Mutating a minibinder against a polyketide cyclase

The target is a polyketide cyclase from a Deltaproteobacteria bacterium.

Target sequence: MSFSDYHFTTHWKIQAAPEAIYRVLKDGHRYQEWWKPAYVRTEKIGEKKVRALVRALLPYTLKFTTELIREQPPRELELRSTGELEGRGLWVLTPDEGATDVHFYWDVRANKRLLRWLSFLLKPVFKRNHDWVMRQGEPLLQEEVRRRGG

Starting binder: SSEELKRRAREVIDKIMKLSDEWVQFLKYEAPKYSPKEREEIMKRFQEEFERLVGELLGLLSMLSEEDKEEIRKYFYKQVDKLAEKHS

The two are predicted to dock like this:
Amino acid sequence: MSFSDYHFTTHWKIQAAPEAIYRVLKDGHRYQEWWKPAYVRTEKIGEKKVRALVRALLPYTLKFTTELIREQPPRELELRSTGELEGRGLWVLTPDEGATDVHFYWDVRANKRLLRWLSFLLKPVFKRNHDWVMRQGEPLLQEEVRRRGG
Amino acid sequence: SSEELKRRAREVIDKIMKLSDEWVQFLKYEAPKYSPKEREEIMKRFQEEFERLVGELLGLLSMLSEEDKEEIRKYFYKQVDKLAEKHS
């Protein structure tokens, strides 16, 4: 029953201090403003909770809620995910000579019938969709950090 | 026959790719013309058709040998990579 478990790692290099990046990443309800078109809607439903609707390259969406469960500004931001993706996400920011290495670790189980079908027979397709979303995020995060004065 | 099943599977994948291309174009060029609610209703219809095609593909794959399944998987990955490059 592990074929629906995913362990993604992403690395971005952002030209900004960790503090500026951390503030953008912590504001999950604003992802729809800058992480387009992947984050279709983000809605604050509690002080540390955001409901997200994310689209993929292929014609499916993912609905999940994230909760900030641990914060160590400006270095680490940990999320719990529930809904169609259940598990944990961790942002790690490491300064590197005026830039910041941003790592995201996404350890989730897919609780969507479509993704279970894809995982059983076509597992690398979900990874490809995830990678596409994350590749969009790097330049968009860079732009948003700059726009906010960081 | 095995060859006929593989041909049908590739045809379903081609339909999936056509649908996916329409999905990306809709979100890029047409979605801004709709209210958020209308846009999400249209997106749901795209997903429902995708689910139907995936179900059809899984049915065809279930009738293939492991070797033939892998051939079809490689075709699918190649088509997805082409789509990703087109819309990168």

All structures and binding effects described here are inferred by computation, not observed in experiments.

What does Glu40Ile, in the binder's second helix, do to the starting design?

Prediction: The modelled interface deteriorates sharply, so the starting design remains the running best. Isoleucine keeps the packing against target Leu53 but cannot replace glutamate's salt bridge to target Arg41, and binder Ser20 loses contact with target Pro59. This spot probably suits a polar side chain better than a hydrophobic one.

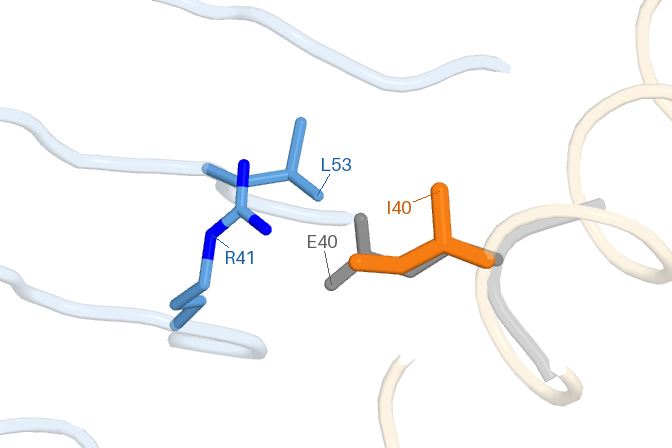
Glu40Ile beside target Arg41 and Leu53, with the old side chain gray, the new one orange and target residues blue. These views use one predicted model apiece and draw its polar contacts as dashes; a bond that most other predictions lack is treated as absent in the text.

How does Ala84Tyr, in the third helix, fare?

Prediction: The modelled interface improves, and this mutant becomes the running best. Alanine only grazes target Leu57 and Trp132. Tyrosine packs against both, reaches Arg128 and Arg135, and hydrogen-bonds to Arg135, while the backbone of binder His87 gains a hydrogen bond to target Trp132. A large ring with a polar tip seems well matched to this partly hydrophobic, partly charged patch.

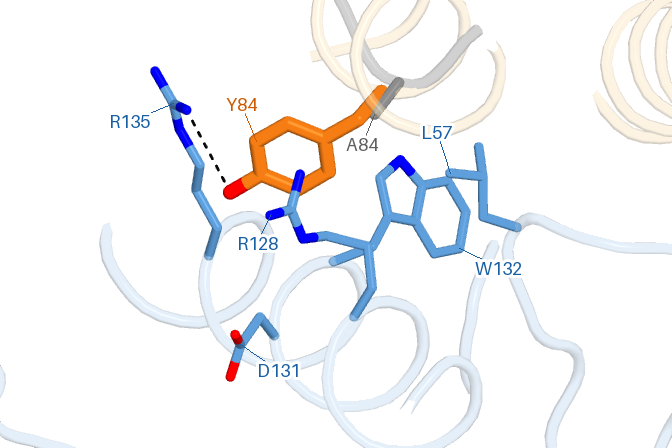
Ala84Tyr with target Leu57, Arg128, Trp132 and Arg135.

What follows from Tyr77His, in the same helix?

Prediction: A large deterioration of the modelled interface rules it out. Tyrosine lightly touches target Leu122 and Pro124, whereas histidine hydrogen-bonds to the backbone of target Pro59, with the binder in a different pose. Those light original contacts do not explain so great a change.

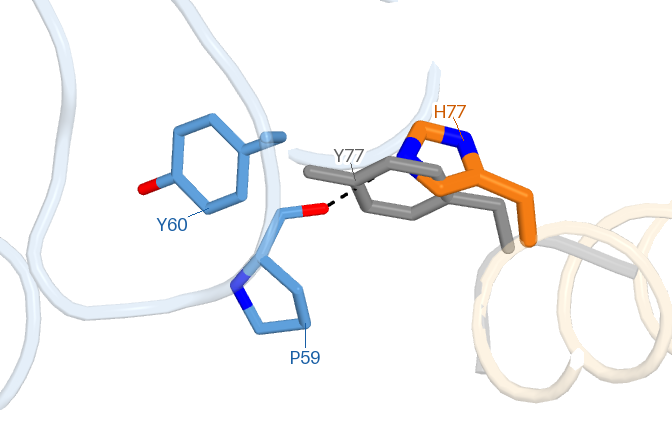
Tyr77His with target Pro59 and Tyr60, the old binder overlaid on the new pose.

And what about Tyr77Trp?

Prediction: The modelled interface deteriorates, and Tyr77 stays. The larger ring packs on target Pro124 and Arg128, and binder Arg73 gains contact with target Leu122. The contacts leave the loss unexplained, but show that extra packing need not mean a better design.

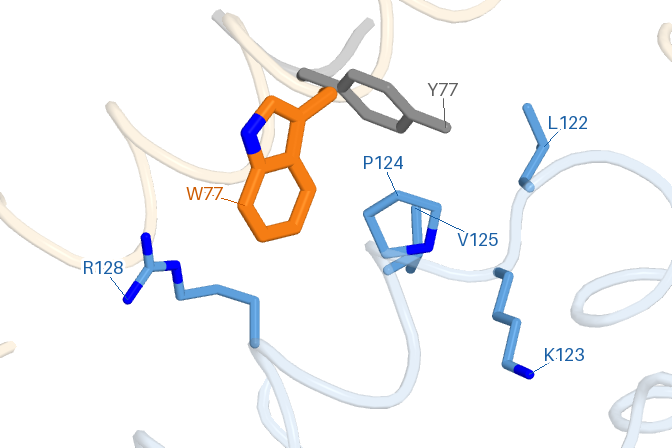
Tyr77Trp with target Leu122, Pro124 and Arg128.

What happens when Met17Phe, in the first helix, joins Gln47Lys, in the second?

Prediction: The pair makes the modelled interface deteriorate and is dropped. Phenylalanine packs on target Leu58, which methionine only brushes. Lysine keeps glutamine's contact with target Tyr60 and side-chain hydrogen bond to Thr61, but loses the bond to Thr61's backbone. It also puts positive charge near target Lys112, a plausible cost, although this mutant cannot separate the two mutations.

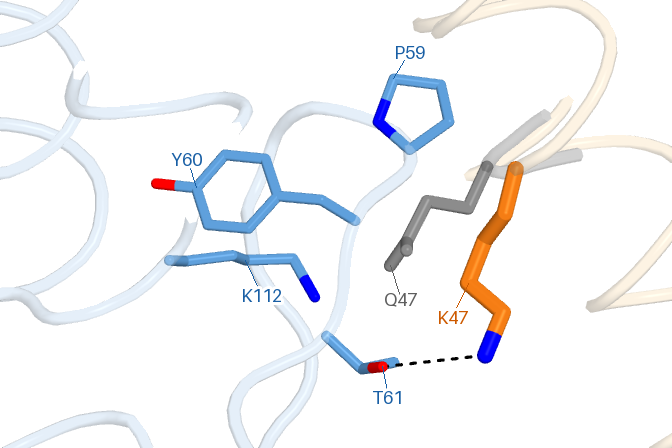
Gln47Lys with target Tyr60, Thr61 and Lys112.

How does His87Met, near the binder's C-terminus, compare with the running best?

Prediction: The modelled interface is essentially unchanged, and His87 stays. The backbone hydrogen bond to target Trp132 gives way to packing on target Leu57, and binder Ser88 gains a hydrogen bond to target Arg135. The exchange appears roughly even.

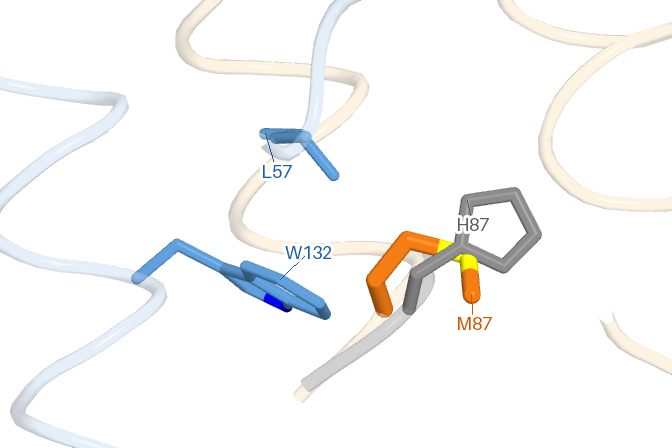
His87Met with target Leu57 and Trp132.

What is the effect of Gln47Glu?

Prediction: The modelled interface improves, giving a new running best. Glutamate preserves glutamine's packing on target Tyr60 and hydrogen bonds to Thr61, and adds contact with Leu114 and a salt bridge to Lys112. Nearby, binder Glu51 pairs with target Arg113. With side-chain shape almost the same, the likely benefit is negative charge facing a positive patch.

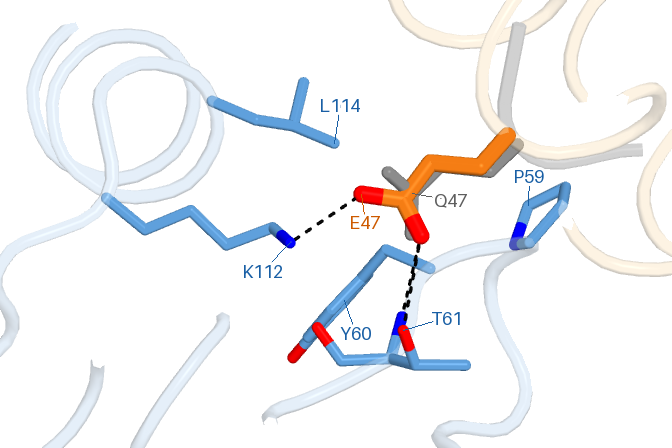
Gln47Glu with target Tyr60, Thr61, Lys112 and Leu114.

How do Gly55Asp, in the second helix, and Tyr84Asn fare together?

Prediction: The modelled interface deteriorates, so neither is kept. Glycine barely meets target Trp117, while aspartate forms a salt bridge to target Arg113. Asparagine still touches target Leu57 and hydrogen-bonds to Arg135, but gives up tyrosine's packing on Arg128, Asn129 and Trp132 and its hydrogen bond, in this running best, to Asn129. Losing the ring may outweigh the new salt bridge, though neither mutation is tested alone.

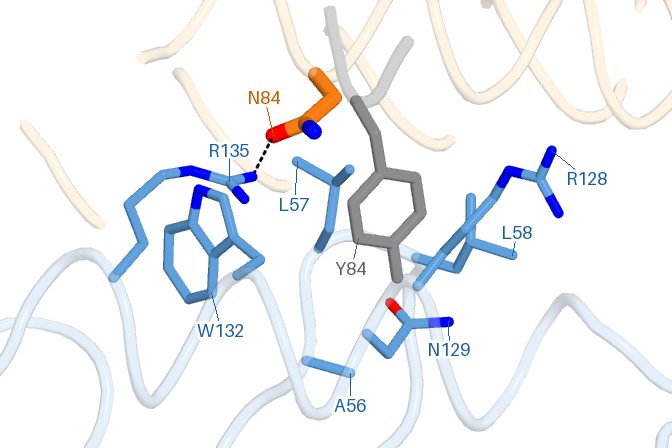
Tyr84Asn with target Leu57, Arg128, Asn129, Trp132 and Arg135.

What comes of Phe50Leu with Val54Leu, a turn apart on the second helix?

Prediction: Together they improve the modelled interface, and both pass into the running best. Leu50 keeps phenylalanine's contacts with target Leu58, Pro59 and Tyr60 but lets go of Leu114 and Leu118. Binder Leu54 covers those two and target Leu122, where valine touched Leu114 and Trp117. Binder Tyr77 gains a hydrogen bond to the backbone of target Leu121, while Glu47 loses one to target Thr61. Shifting bulk along the helix may fit this leucine-rich surface better, but the credit belongs to the pair.

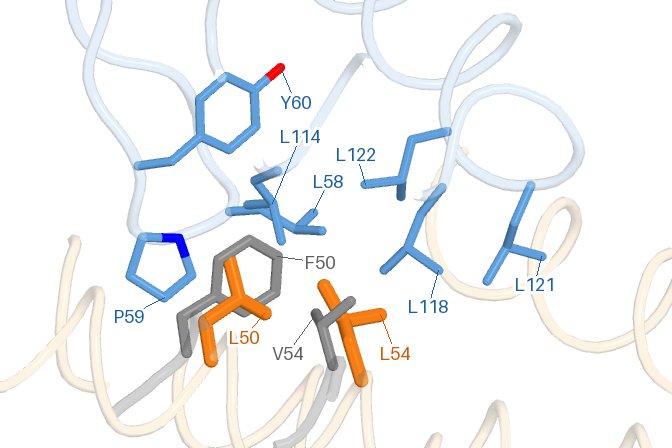
Phe50Leu and Val54Leu with target Leu58, Pro59, Tyr60, Leu114, Leu118 and Leu122.

What do Glu47Pro and the third-helix mutation Leu83Asp do in combination?

Prediction: The modelled interface deteriorates severely, and both are discarded. Proline loses the salt bridge to target Lys112 and scarcely touches Tyr60, while aspartate all but abandons leucine's packing on target Leu57. Binder Trp23 also loses its hold on target Leu57 and Leu58. Either mutation could be responsible, since proline tends to disrupt helices and a carboxylate is a poor partner for leucine.

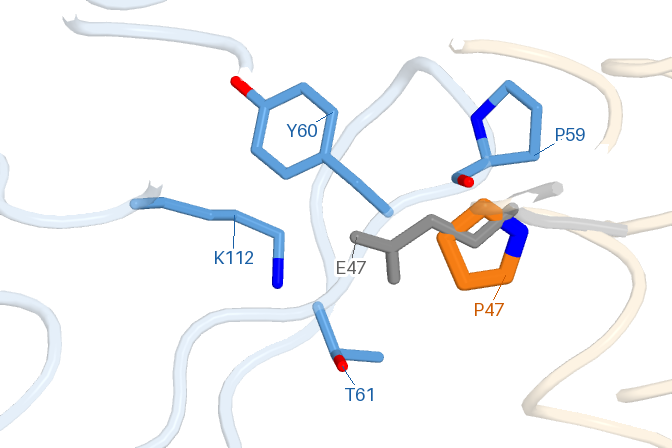
Glu47Pro with target Tyr60 and Lys112.

What does Glu47Lys do by itself?

Prediction: The deterioration of the modelled interface is large, so Glu47 stays. Lysine still packs on target Tyr60, but the salt bridge to target Lys112 disappears, as does the one between binder Glu51 and target Arg113. Charge is the likely cause: glutamate outperforms glutamine here, and both lysine-bearing mutants fall behind.

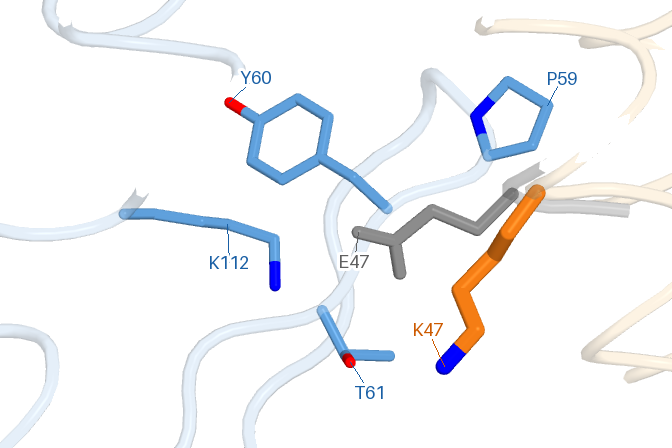
Glu47Lys with target Tyr60 and Lys112.

How does the running best respond to Glu40Gln?

Prediction: The modelled interface holds about level, and Glu40 is retained. In this background neither glutamate nor glutamine makes a lasting contact with the target. The charge therefore seems dispensable by now, and isoleucine's earlier penalty may reflect its hydrophobic, branched side chain as well as the lost salt bridge.

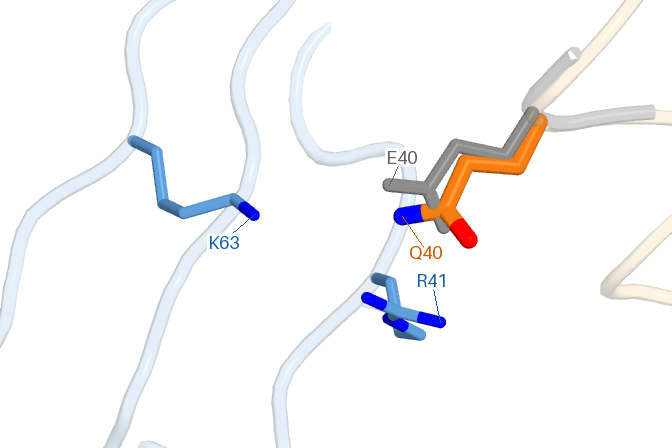
Glu40Gln near target Arg41 and Lys63.

What results from pairing Leu50Phe with Tyr84Leu?

Prediction: This mutant's modelled interface deteriorates, and it is set aside. Phenylalanine regains target Leu114, but binder Leu54 loses target Leu122. Leu84 packs on target Leu57 and Trp132, yet lacks tyrosine's contacts with Arg128 and Asn129 and its hydrogen bonds to Asn129 and the Leu57 backbone. That fits a preference for tyrosine at 84, though crowding at 50 could also contribute.

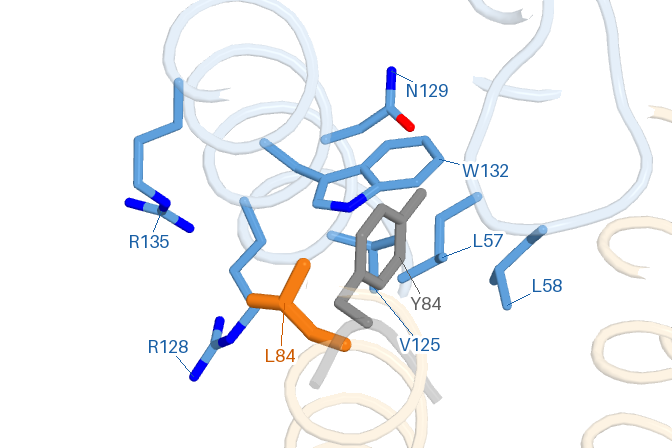
Tyr84Leu with target Leu57, Arg128, Asn129 and Trp132.

What is the outcome of Asp81Gly, in the third helix?

Prediction: The modelled interface deteriorates, leaving Asp81 in place. Aspartate forms a salt bridge to target Arg128, which glycine hardly touches, and binder Tyr84 loses its hydrogen bond to the backbone of target Leu57. The missing charge pair is a likely cause, perhaps compounded by glycine's tendency to loosen a helix.

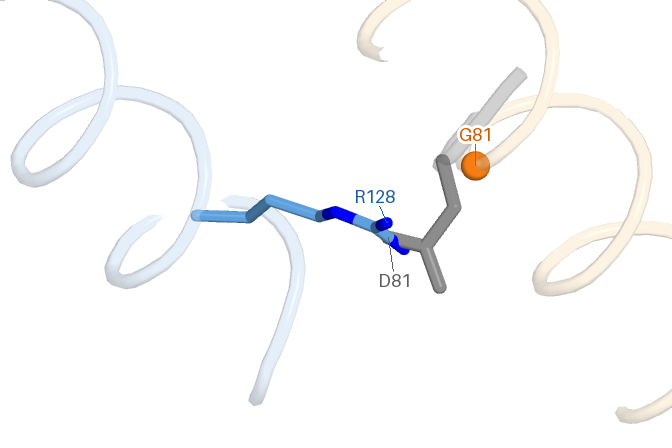
Asp81Gly with target Arg128.

How do Leu27Tyr, in the first helix, and Arg73Ser, in the third, fare together?

Prediction: The modelled interface deteriorates greatly, and neither is carried forward. Leucine rests against target Arg55, whereas tyrosine packs on target Pro37. Serine barely reaches target Leu121, where arginine's long side chain packs. The pose shifts, and binder Trp23 loses its hydrogen bonds to the backbones of target Ala56 and Leu58. That disturbance may explain the loss, but it cannot be assigned to one mutation.

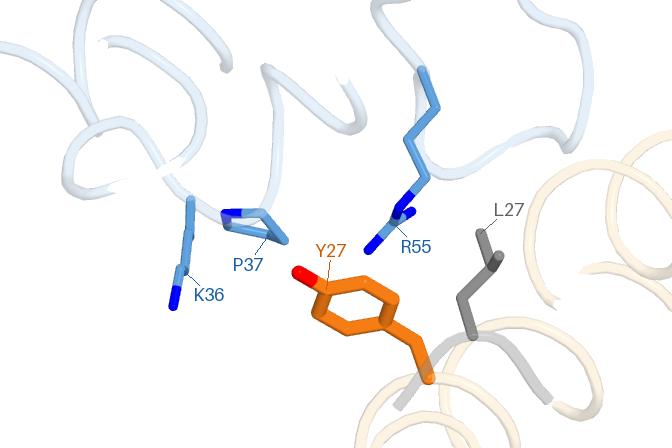
Leu27Tyr with target Pro37 and Arg55.

What does Leu83Ile do?

Prediction: There is no appreciable change in the modelled interface, and Leu83 stays. Both isomers pack on target Leu57, while contacts elsewhere are gained and lost. The position seems to accept either hydrophobic shape.

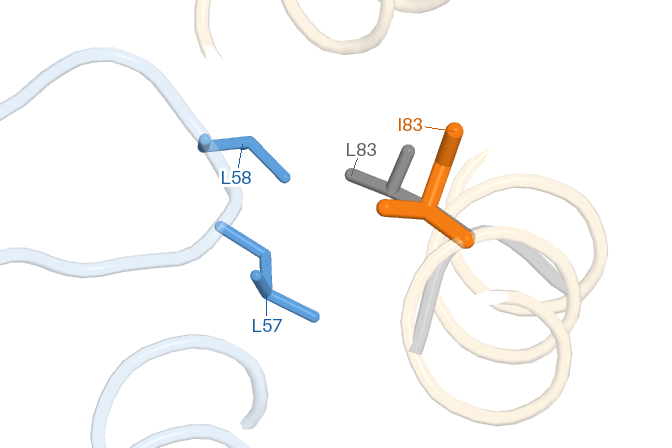
Leu83Ile with target Leu57 and Leu58.

How does Ser20Thr, in the first helix, turn out?

Prediction: The modelled interface stays much as it was, so Ser20 remains. Threonine's extra methyl group turns glancing contact into packing on target Leu57 and Pro59. Neighboring binder Trp23 trades some contacts for others, which may offset any gain.

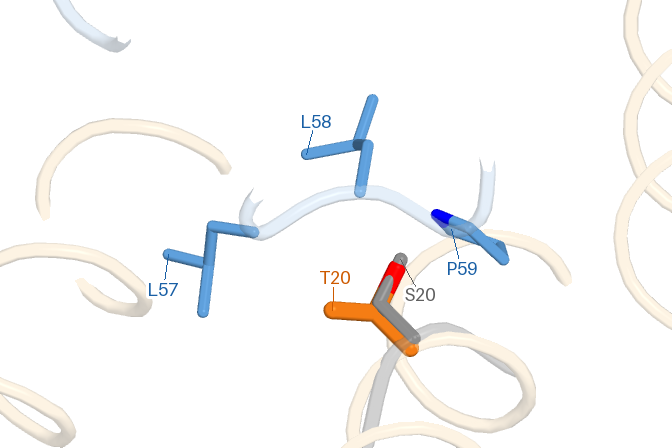
Ser20Thr with target Leu57, Leu58 and Pro59.

What is the effect of Leu58Met, in the binder's second helix?

Prediction: The modelled interface is about the same, and the running best stands. Methionine packs on target Leu118 and Phe120 just as leucine does, suggesting that either hydrophobic side chain will serve.

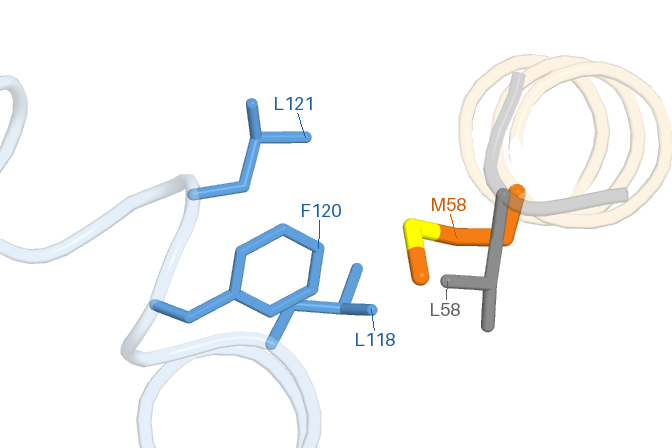
Binder Leu58Met with target Leu118 and Phe120.

The best design overall carries Gln47Glu, Phe50Leu, Val54Leu and Ala84Tyr. Its modelled interface is much improved over the start and is predicted with confidence.

Final binder: SSEELKRRAREVIDKIMKLSDEWVQFLKYEAPKYSPKEREEIMKRFEEELERLLGELLGLLSMLSEEDKEEIRKYFYKQVDKLYEKHS

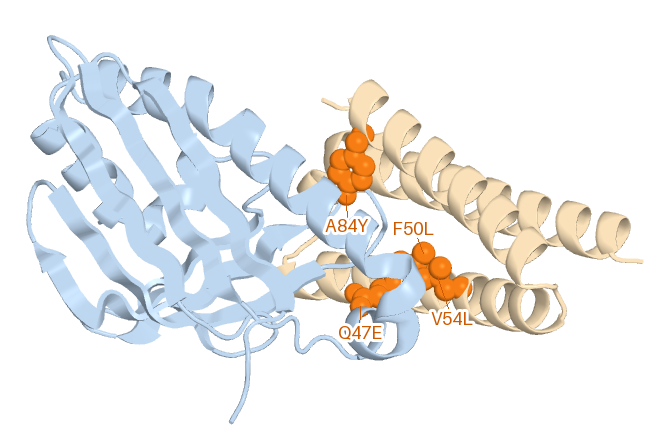
The final complex, with the target pale blue, the binder pale orange and side chains that differ from the start as orange spheres.

For this target, the predictions favor a hydrophobic binding face edged with negative charge. Binder Trp23, never mutated here, packs on the target loop from Ala56 to Tyr60 and hydrogen-bonds to its backbone. Leucines at binder positions 50 and 54 are favored as a pair, spanning that loop and target Leu114, Leu118 and Leu122. Binder position 58 takes leucine or methionine, and 83 takes leucine or isoleucine. Tyrosine is preferred at 84, against target Leu57, Arg128, Asn129 and Trp132, and at 77, beside target Leu121 and Pro124. Binder Glu47 and Asp81 supply acidic partners for target Lys112 and Arg128, with Glu51 facing target Arg113.

The predictions disfavor lysine at binder position 47, glycine at 81, isoleucine at 40, and histidine or tryptophan at 77. With less certainty, because these were tested only in pairs, they also argue against proline at 47, aspartate at 83, smaller side chains replacing Tyr84, and combining Leu27Tyr with Arg73Ser.